# An antibody Fv against a bacterial carrier domain-containing protein

We start with an antibody Fv whose heavy and light variable domains, VH and VL, both rest against our target, a bacterial carrier domain-containing protein. The structures are computed, and every statement about binding comes from a prediction of the interface, with nothing measured.

The target: MPDSEIEPLLDFIRRRLLKQNGVRVDADTPLFERRLIDSINILYLIGYVEKALGRRLTDDEIVMSNFRSARVIATTFLRG

The starting design: VH: QVQLQQSGPELVKPGASVKISCKASGYDFTDYWMSWVKQRPGEGPEWIGRIHTGTGDTSSTGKFKDKATLTADKSSNTAYIHLSSLTSEDSAVYFCARESLLGALSYWGQGTTLTVSS VL: DIQMTQSPASLSASVGEAVTITCRLSENVLTLLAWYQQKQGKSPQLLVYRADYLAEGVPSRFSGSGSGTQFSLKINSLQPEDFGTYYCQHLYKPPWTFGGGTKLEIK

A model of the two together, with the target as the first chain:
């Protein structure tokens, strides 16, 4: 897995989405099972991916299995 | 293909309990929240609550917290709603629906009709 | 709870016409709004998510728009299979309530 795509995504998650929670997140941390991210933060996370891709995601792409961790997001969408 | 197959219609007496099942196939059952929705005849849908089928975590409205209990069985890929102390107000169609990541209900069961009649 | 007002409650239109259904909310829900179609005796089906994204398989004659507190669903060139009841649902914070519905009848 290329660290070049995962670290910027992790930084976005840590700094923008979770900054007030004090939660440590690595590439494999489950994002949704423990309610680490709410609906508003999920919307911003999808926006990050769409900006990086240069296109909108479909409903079938916006599913938990594609977003469950930073590593899964990066491998599914950002490196290809 | 994602499919949600619900148990058949129920006719029960007031005061009884019922358990409605929703068997999932075509996807990783433990990765998604499952919502439950109530719809009385002639009315719009009413969101009851949700369960994360992998963790067992639940969330429901205050209206349903003492009426409905949501559970899931990972080994059978089946979600359940248990409705207790039934009254005629509980007569409705009950749907299970799998959530997208943002909570939109992308896939629905066929519905289970519950009739509470004396 | 976020209050939702869906309008009109019912409408009649002819095949080939365009119709617009609106959903107004008491709070800003960003773009976290979905639209569903329900035919009599059937489960609802997702039409639109994130305010303006069409769900898979939904014909392009459907479109969603809006953000914040006001949203619209438009159906261009109405077809016979489009009659039924339409619901909006916000997904901003629990409870994820539905609008009261718009019954669309074809003249």
């Amino acid at each position: 897995m290329p660290d070049s795509e995962i670290e910027p995504l992790l930084d976005f998650i840590r700094r923008r989405l979770l900054k007030q929670n004090g939660v440590r997140v690595d590439a494999d941390t489950p994002l949704f099972e423990r309610r680490l991210i709410d609906s508003i933060n999920i919307l911003y996370l999808i926006g990050y991916v769409e900006k990086a891709l240069g296109r909108r995601l479909t409903d079938d792409e916006i599913v938990m299995s594609n977003f469950r961790s930073a590593r899964v997001i990066a491998t599914t969408f950002l490196r290809g | 293909q994602v499919q949600l197959q619900q148990s058949g219609p129920e006719l029960v007496k007031p005061g009884a309990s019922v358990k409605i099942s929703c068997k999932a196939s075509g996807y990783d059952f433990t990765d998604y929240w499952m919502s439950w929705v109530k719809q009385r005849p002639g009315e719009g849908p009413e969101w009851i609550g949700r369960i994360h089928t992998g963790t067992g975590d639940t969330s429901s409205t205050g209206k349903f917290k003492d009426k409905a209990t949501l559970t899931a069985d990972k080994s059978s890929n089946t979600a359940y709603i248990h409705l207790s102390s039934l009254t005629s107000e509980d007569s409705a169609v009950y749907f299970c629906a799998r959530e997208s990541l943002l909570g939109a209900l992308s896939y629905w069961g066929q519905g289970t009709t519950l009739t509470v009649s004396s | 709870d976020i209050q939702m007002t869906q309008s009109p409650a019912s409408l009649s239109a002819s095949v080939g016409e365009a119709v617009t259904i609106t959903c107004r909310l008491s709070e800003n829900v960003l773009t976290l709004l979905a639209w569903y179609q329900q035919k009599q005796g059937k489960s609802p089906q997702l039409l639109v998510y994130r305010a303006d994204y069409l769900a898979e398989g939904v014909p392009s004659r459907f479109s969603g728009s809006g953000s914040g507190t006001q949203f619209s669903l438009k159906i261009n060139s109405l077809q016979p299979e489009d009659f039924g009841t339409y619901y909006c649902q916000h997904l901003y914070k629990p409870p994820w309530t539905f609008g009261g519905g718009t019954k669309l009848e074809i003249k």

Numbering runs sequentially along each chain. Binder residues carry VH or VL, and the others belong to the target.

In CDR-H3, VH L101 nestles among target F32, I42, I62, V63, M64 and F67, while VH L102 touches I42, L43 and I46. VL L30, L32 and Y92 cover a patch formed by target S39, I40 and L43. Along a polar edge, VL R50 pairs with target E50, and VL D52 with target R56.

Each trial edits the parent, meaning the best design so far, and is compared with it.

## Trial 1: VH H52N + VL Y49F

With VH H52N + VL Y49F, computed binding goes up sharply. In CDR-H2, VH N52 keeps the histidine's contact with target M64 and adds a hydrogen bond to the backbone of F32. The framework residue VL F49, lacking a hydroxyl, lets go of target D59. Meanwhile VH D31 settles against target V63 and hydrogen-bonds to M64 and S65. The new bonds plausibly explain the gain, though we cannot divide the credit between the edits. Both carry forward.

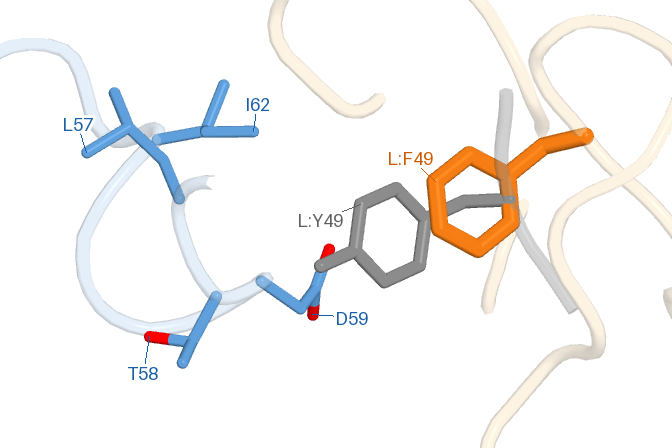
VL Y49F with target L57, T58, D59 and I62; close-ups show the old side chain in gray, the new in orange and the target in blue. Only one of the repeated predictions is pictured each time, with dashes for its possible hydrogen bonds; the text follows the consensus of the predictions, so the two can differ.

## Trial 2: VH D31E + VH D57N

VH D31E + VH D57N makes the modelled interaction weaker. In CDR-H1, VH E31 still reaches target S65 but loses the packing on V63 and the backbone bond to M64. VH position 57 only grazes the target either way, so I suspect the longer glutamate fits less neatly. We keep the parent.

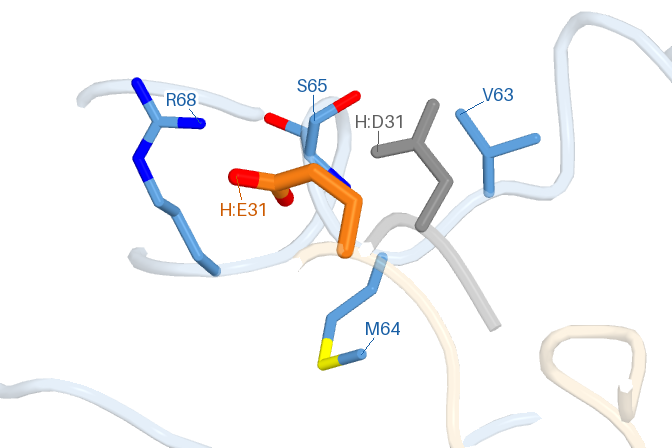
VH D31E with target V63, M64, S65 and R68.

## Trial 3: VH W33Y + VL F49Y + VL Y92H

VH W33Y + VL F49Y + VL Y92H is more likely to bind, by the model. VH Y33 stays on target M64 but gives up the tryptophan's contact with F32. The restored VL Y49 only brushes target D59, and VL H92, in CDR-L3, rests on I40 as the tyrosine did. These contacts offer no clear explanation. All three edits enter the new parent.

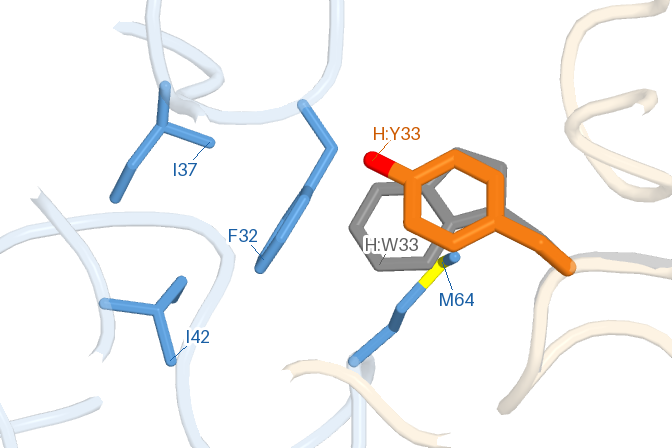
VH W33Y with target F32, I37, I42 and M64.

## Trial 4: VH N52L + VL L32S

Computed binding goes down with VH N52L + VL L32S. VH L52 still touches target M64, but its side chain cannot hydrogen-bond to F32. In CDR-L1, VL L32 had covered target S39, I40 and L43, and the small, polar serine scarcely reaches L43. Either loss could be responsible, and neither edit is kept.

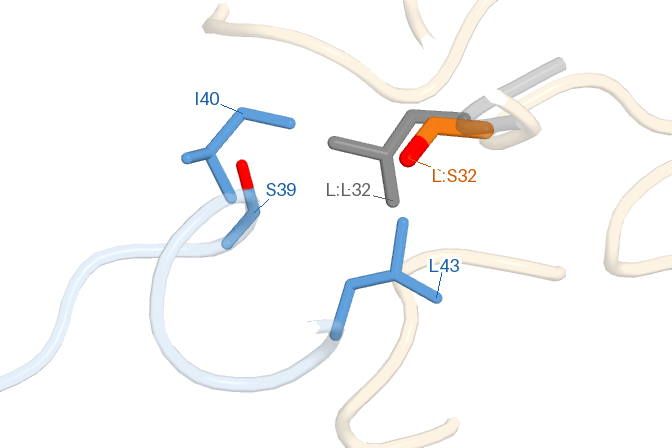
VL L32S with target S39, I40 and L43.

## Trial 5: VH D31E + VH Y33K

VH D31E + VH Y33K leaves the modelled interaction much weaker. VH E31 again holds only target S65. VH K33 puts a flexible, charged chain where a ring lay against target M64, and hardly touches it. VH N52 loses M64 too, so the drop probably reflects this methionine being uncovered from several sides. The parent stands.

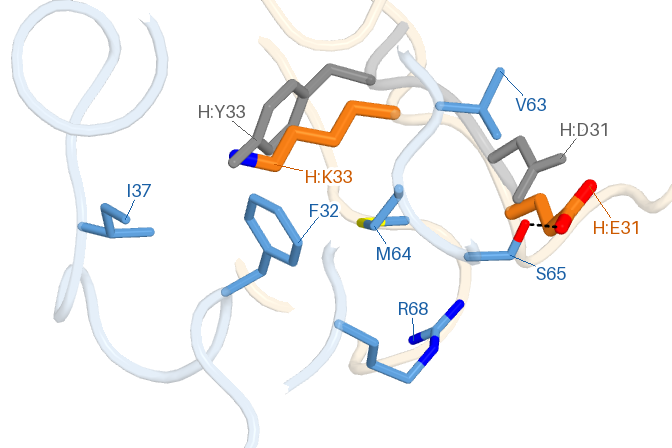
VH D31E + VH Y33K with target F32, I37, V63, M64, S65 and R68.

## Trial 6: VH D31I + VH Y33D + VH L101I

By the model, VH D31I + VH Y33D + VH L101I is less likely to bind. VH I31 trades the aspartate's hydrogen bonds for packing on target E33 and M64. VH D33 leaves M64 for a salt bridge with target R35, but the like-charged VH R50 now lies near that arginine too. VH I101, branching closer to its backbone than leucine, no longer reaches target V63 or M64. The new contacts apparently cannot repay these losses, and we discard the set.

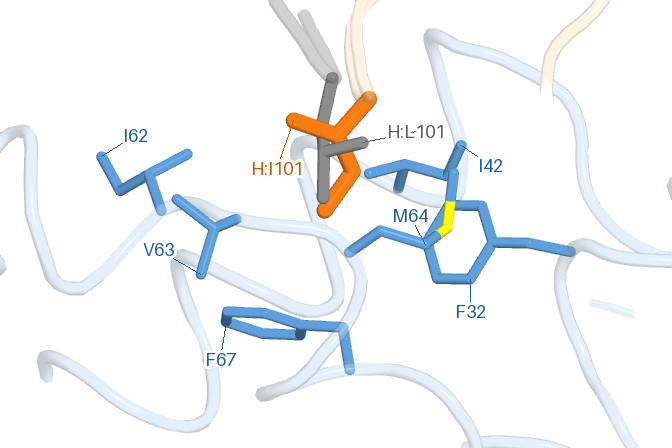
VH L101I with target F32, I42, I62, V63, M64 and F67.

## Trial 7: VL T31V

VL T31V leaves computed binding about where it was. Replacing the threonine's hydroxyl with a methyl turns a glancing touch on target L43 into real packing. That leucine already has several binder neighbours, so perhaps another adds little. The parent keeps its threonine.

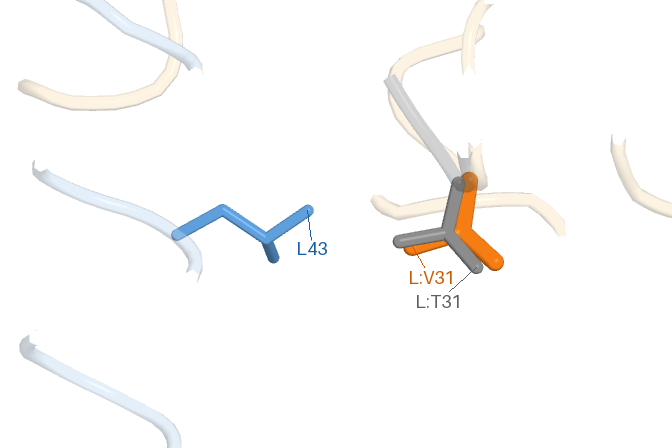
VL T31V with target L43.

## Trial 8: VH N52H + VH S59E + VH L101Y

After VH N52H + VH S59E + VH L101Y, computed binding goes down steeply. The model cannot place the antibody reliably, so we have no new contacts to read. In the parent, VH N52 bonds to target F32, VH S59 skims R35, and VH L101 fills the hydrophobic pocket. The starting design docks with histidine at VH 52, which makes me suspect that the bulky tyrosine crowds the pocket, although this trial cannot isolate it. Nothing is kept.

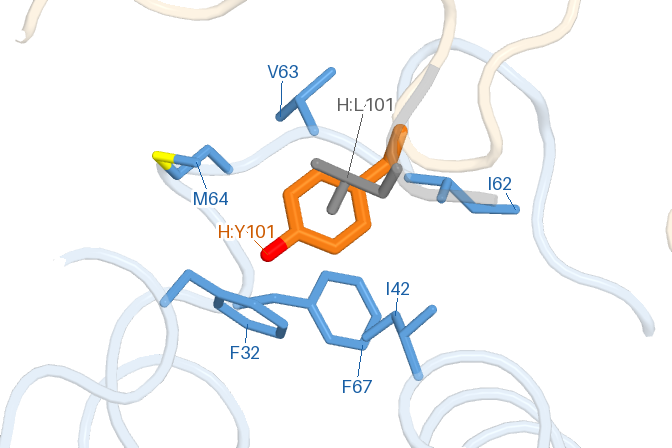
VH L101Y with target F32, I42, I62, V63, M64 and F67.

## Trial 9: VL R50Y + VL D52R

The modelled interaction gets weaker with VL R50Y + VL D52R. In CDR-L2, VL R50 had lain against target L43 and formed a salt bridge with E50, whereas tyrosine finds no lasting contact. VL R52 brings a positive charge near target R56, which the aspartate only grazed. Losing an attraction and adding a repulsion is a reasonable explanation. We stay with the parent.

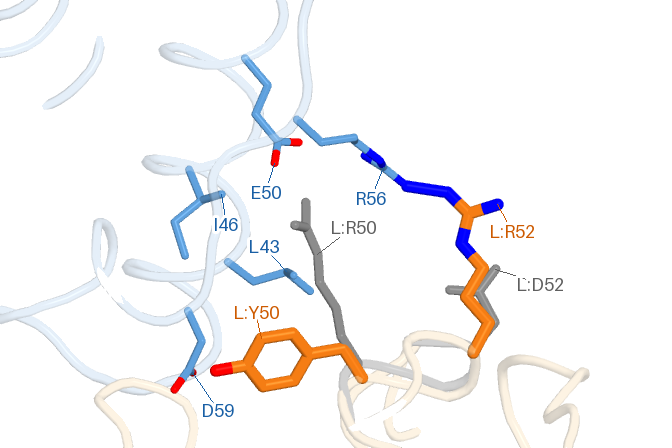
VL R50Y + VL D52R with target L43, I46, E50, R56 and D59.

## Trial 10: VH D31V + VH L101W

VH D31V + VH L101W is far less likely to bind, by the model. Again there is no trustworthy placement. Valine lacks the carboxylate that VH D31 offers target S65, and tryptophan is much larger than the leucine lodged between target F32, I42 and F67. Crowding would fit the tyrosine result, but the valine may contribute. Both edits are dropped.

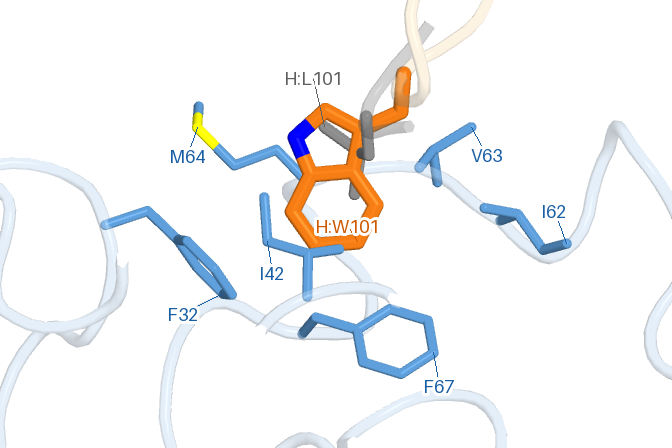
VH L101W with target F32, I42, I62, V63, M64 and F67.

## Trial 11: VH Y33M + VL L30V

For VH Y33M + VL L30V, computed binding goes down. VH M33 still touches target M64, but VH N52 slips off it. The shorter VL V30 keeps target L43 and exchanges Y44 for I40, while VL E56 comes near the like-charged target D60. Staying hydrophobic seems insufficient, so shape may matter at one or both sites. The parent is unchanged.

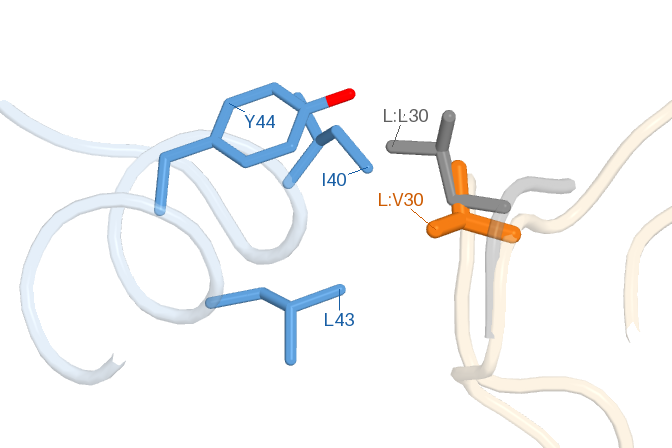
VL L30V with target I40, L43 and Y44.

## Trial 12: VH G54L

With VH G54L, the modelled interaction gets stronger. The glycine in CDR-H2 had no steady contact, and the leucine now lies against target M64. VH D57 also gains a salt bridge with target R35, while VH T58 loses its backbone bond to R35 and VH L102 leaves I42. This edit stands alone, so it earns the credit, probably by burying more of the methionine. It joins the parent.

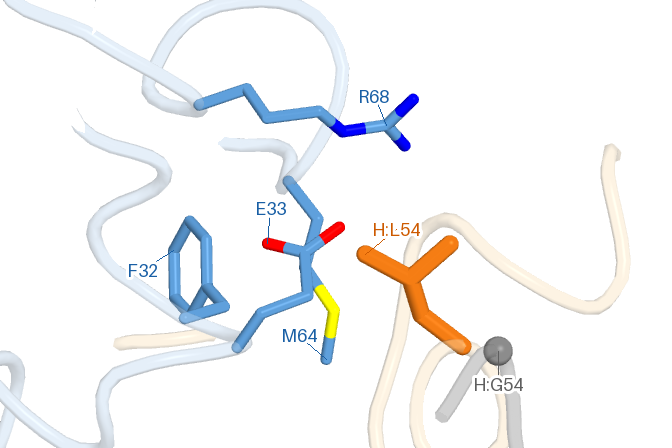
VH G54L with target F32, E33, M64 and R68.

## Trial 13: VL W96F

VL W96F makes no real difference to computed binding. Either ring, here in CDR-L3, only skims target S39. The backbone bond from VL H92 to S39 disappears without evident cost, suggesting that it is dispensable. We retain the tryptophan.

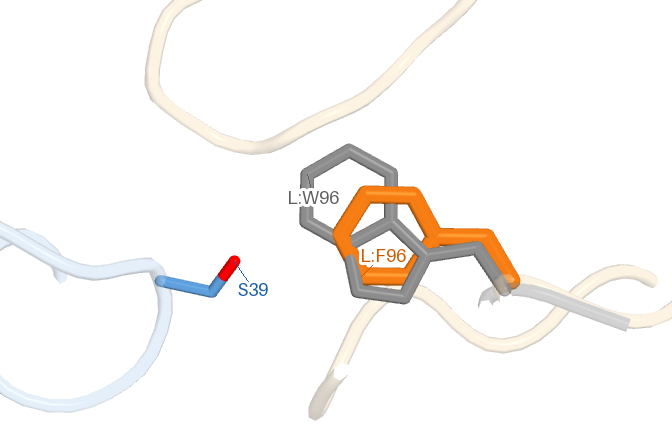
VL W96F with target S39.

## Trial 14: VH L102T + VL T31I + VL Y53I

The modelled interaction holds steady under VH L102T + VL T31I + VL Y53I. VH T102 gives up the leucine's packing on target L43 and I46, while VL I31 gains packing on L43. VL I53 still leans on target R56 but loses the tyrosine's hydrogen bond. These changes may cancel, or each may matter little. None carries forward.

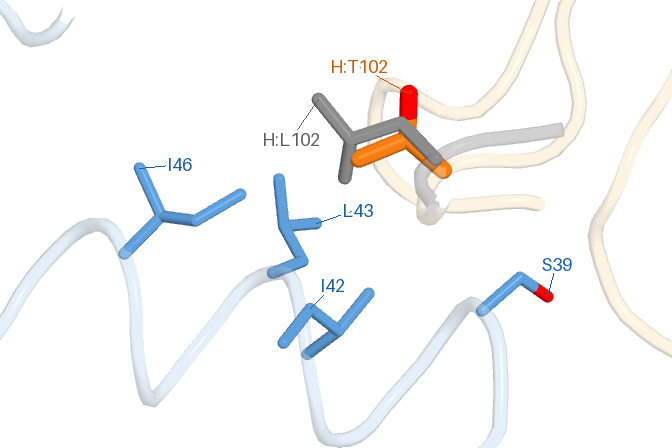
VH L102T with target S39, I42, L43 and I46.

## Trial 15: VH L102V + VL L30I + VL R50N

VH L102V + VL L30I + VL R50N sends computed binding down. VH V102 only brushes target I42 and I46, while VL I30 preserves the contacts with L43 and Y44. The short, neutral VL N50 loses the salt bridge to target E50 and most of its contact with L43. VL Y53 picks up a hydrogen bond to E50, apparently too little to compensate. As in trial 9, the missing arginine is my main suspect. The parent remains.

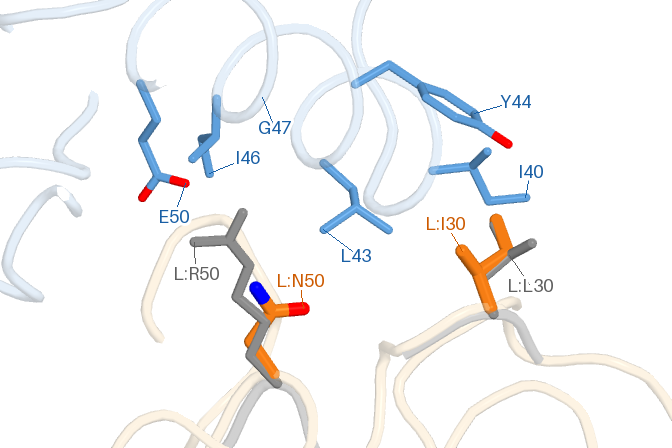
VL L30I + VL R50N with target I40, L43, Y44, I46, G47 and E50.

## Trial 16: VH L102T

On its own, VH L102T is about as likely to bind as the parent, by the model. The threonine again surrenders the packing on target L43 and I46, making only light contact with S39, I42 and I46. So this position tolerates a smaller residue without help from other edits, which points further toward the VL edits in trial 15. We keep the leucine.

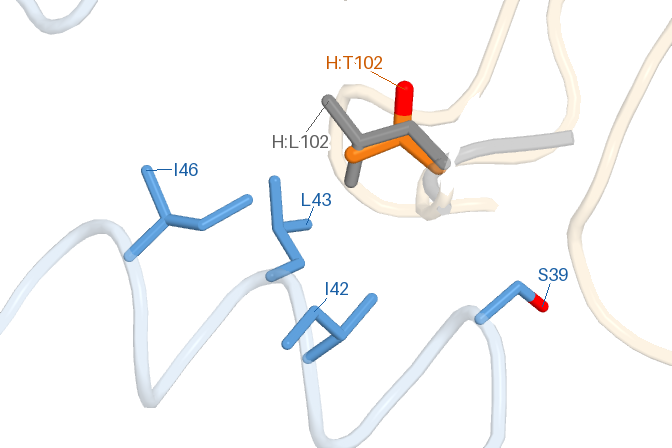
VH L102T with target S39, I42, L43 and I46.

## The final design and what the target wants

The best design comes from trial 12, and its computed binding is far stronger than at the start. It carries VH W33Y + VH H52N + VH G54L + VL Y92H, with VL 49 back at its original tyrosine.

Its sequence: VH: QVQLQQSGPELVKPGASVKISCKASGYDFTDYYMSWVKQRPGEGPEWIGRINTLTGDTSSTGKFKDKATLTADKSSNTAYIHLSSLTSEDSAVYFCARESLLGALSYWGQGTTLTVSS VL: DIQMTQSPASLSASVGEAVTITCRLSENVLTLLAWYQQKQGKSPQLLVYRADYLAEGVPSRFSGSGSGTQFSLKINSLQPEDFGTYYCQHLHKPPWTFGGGTKLEIK

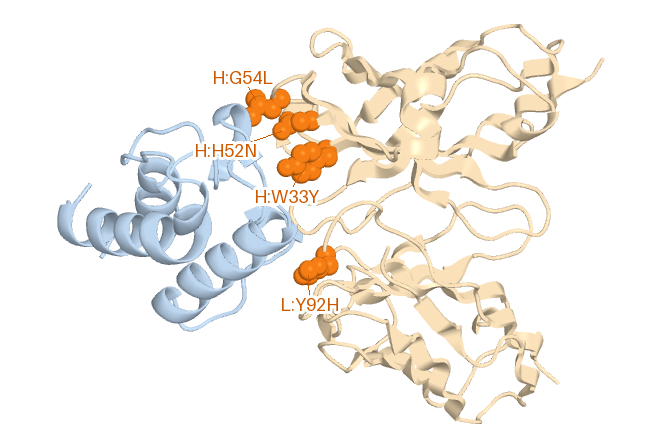
The whole final complex, with the target in pale blue, the binder in pale orange and the side chains that differ from the start as orange spheres.

The predictions favor a hydrophobic centre with a close fit. They keep leucine at VH 101, in the pocket lined by target F32, I42, I62, V63, M64 and F67. They also favor surrounding target M64 with tyrosine at VH 33, asparagine at VH 52 and leucine at VH 54, the last being the only gain traced to a single edit. Beside these, a short aspartate at VH 31 hydrogen-bonds to target M64 and S65.

Over target I40, L43 and Y44, the favored designs retain leucines at VL 30 and 32. At the edges they match charges: VL R50 with target E50, VH D57 with R35, and VH R98 with D59. VH 102, VL 31 and VL 96 tolerate the modest swaps tried there alone, without predicted gain.

The predictions argue against large aromatics at VH 101, charges at VH 33, replacing VH D31 or VL R50, shrinking VL L32, and placing a positive charge near target R56. Those warnings all come from combined edits, so read them as likely causes that have yet to be tested singly.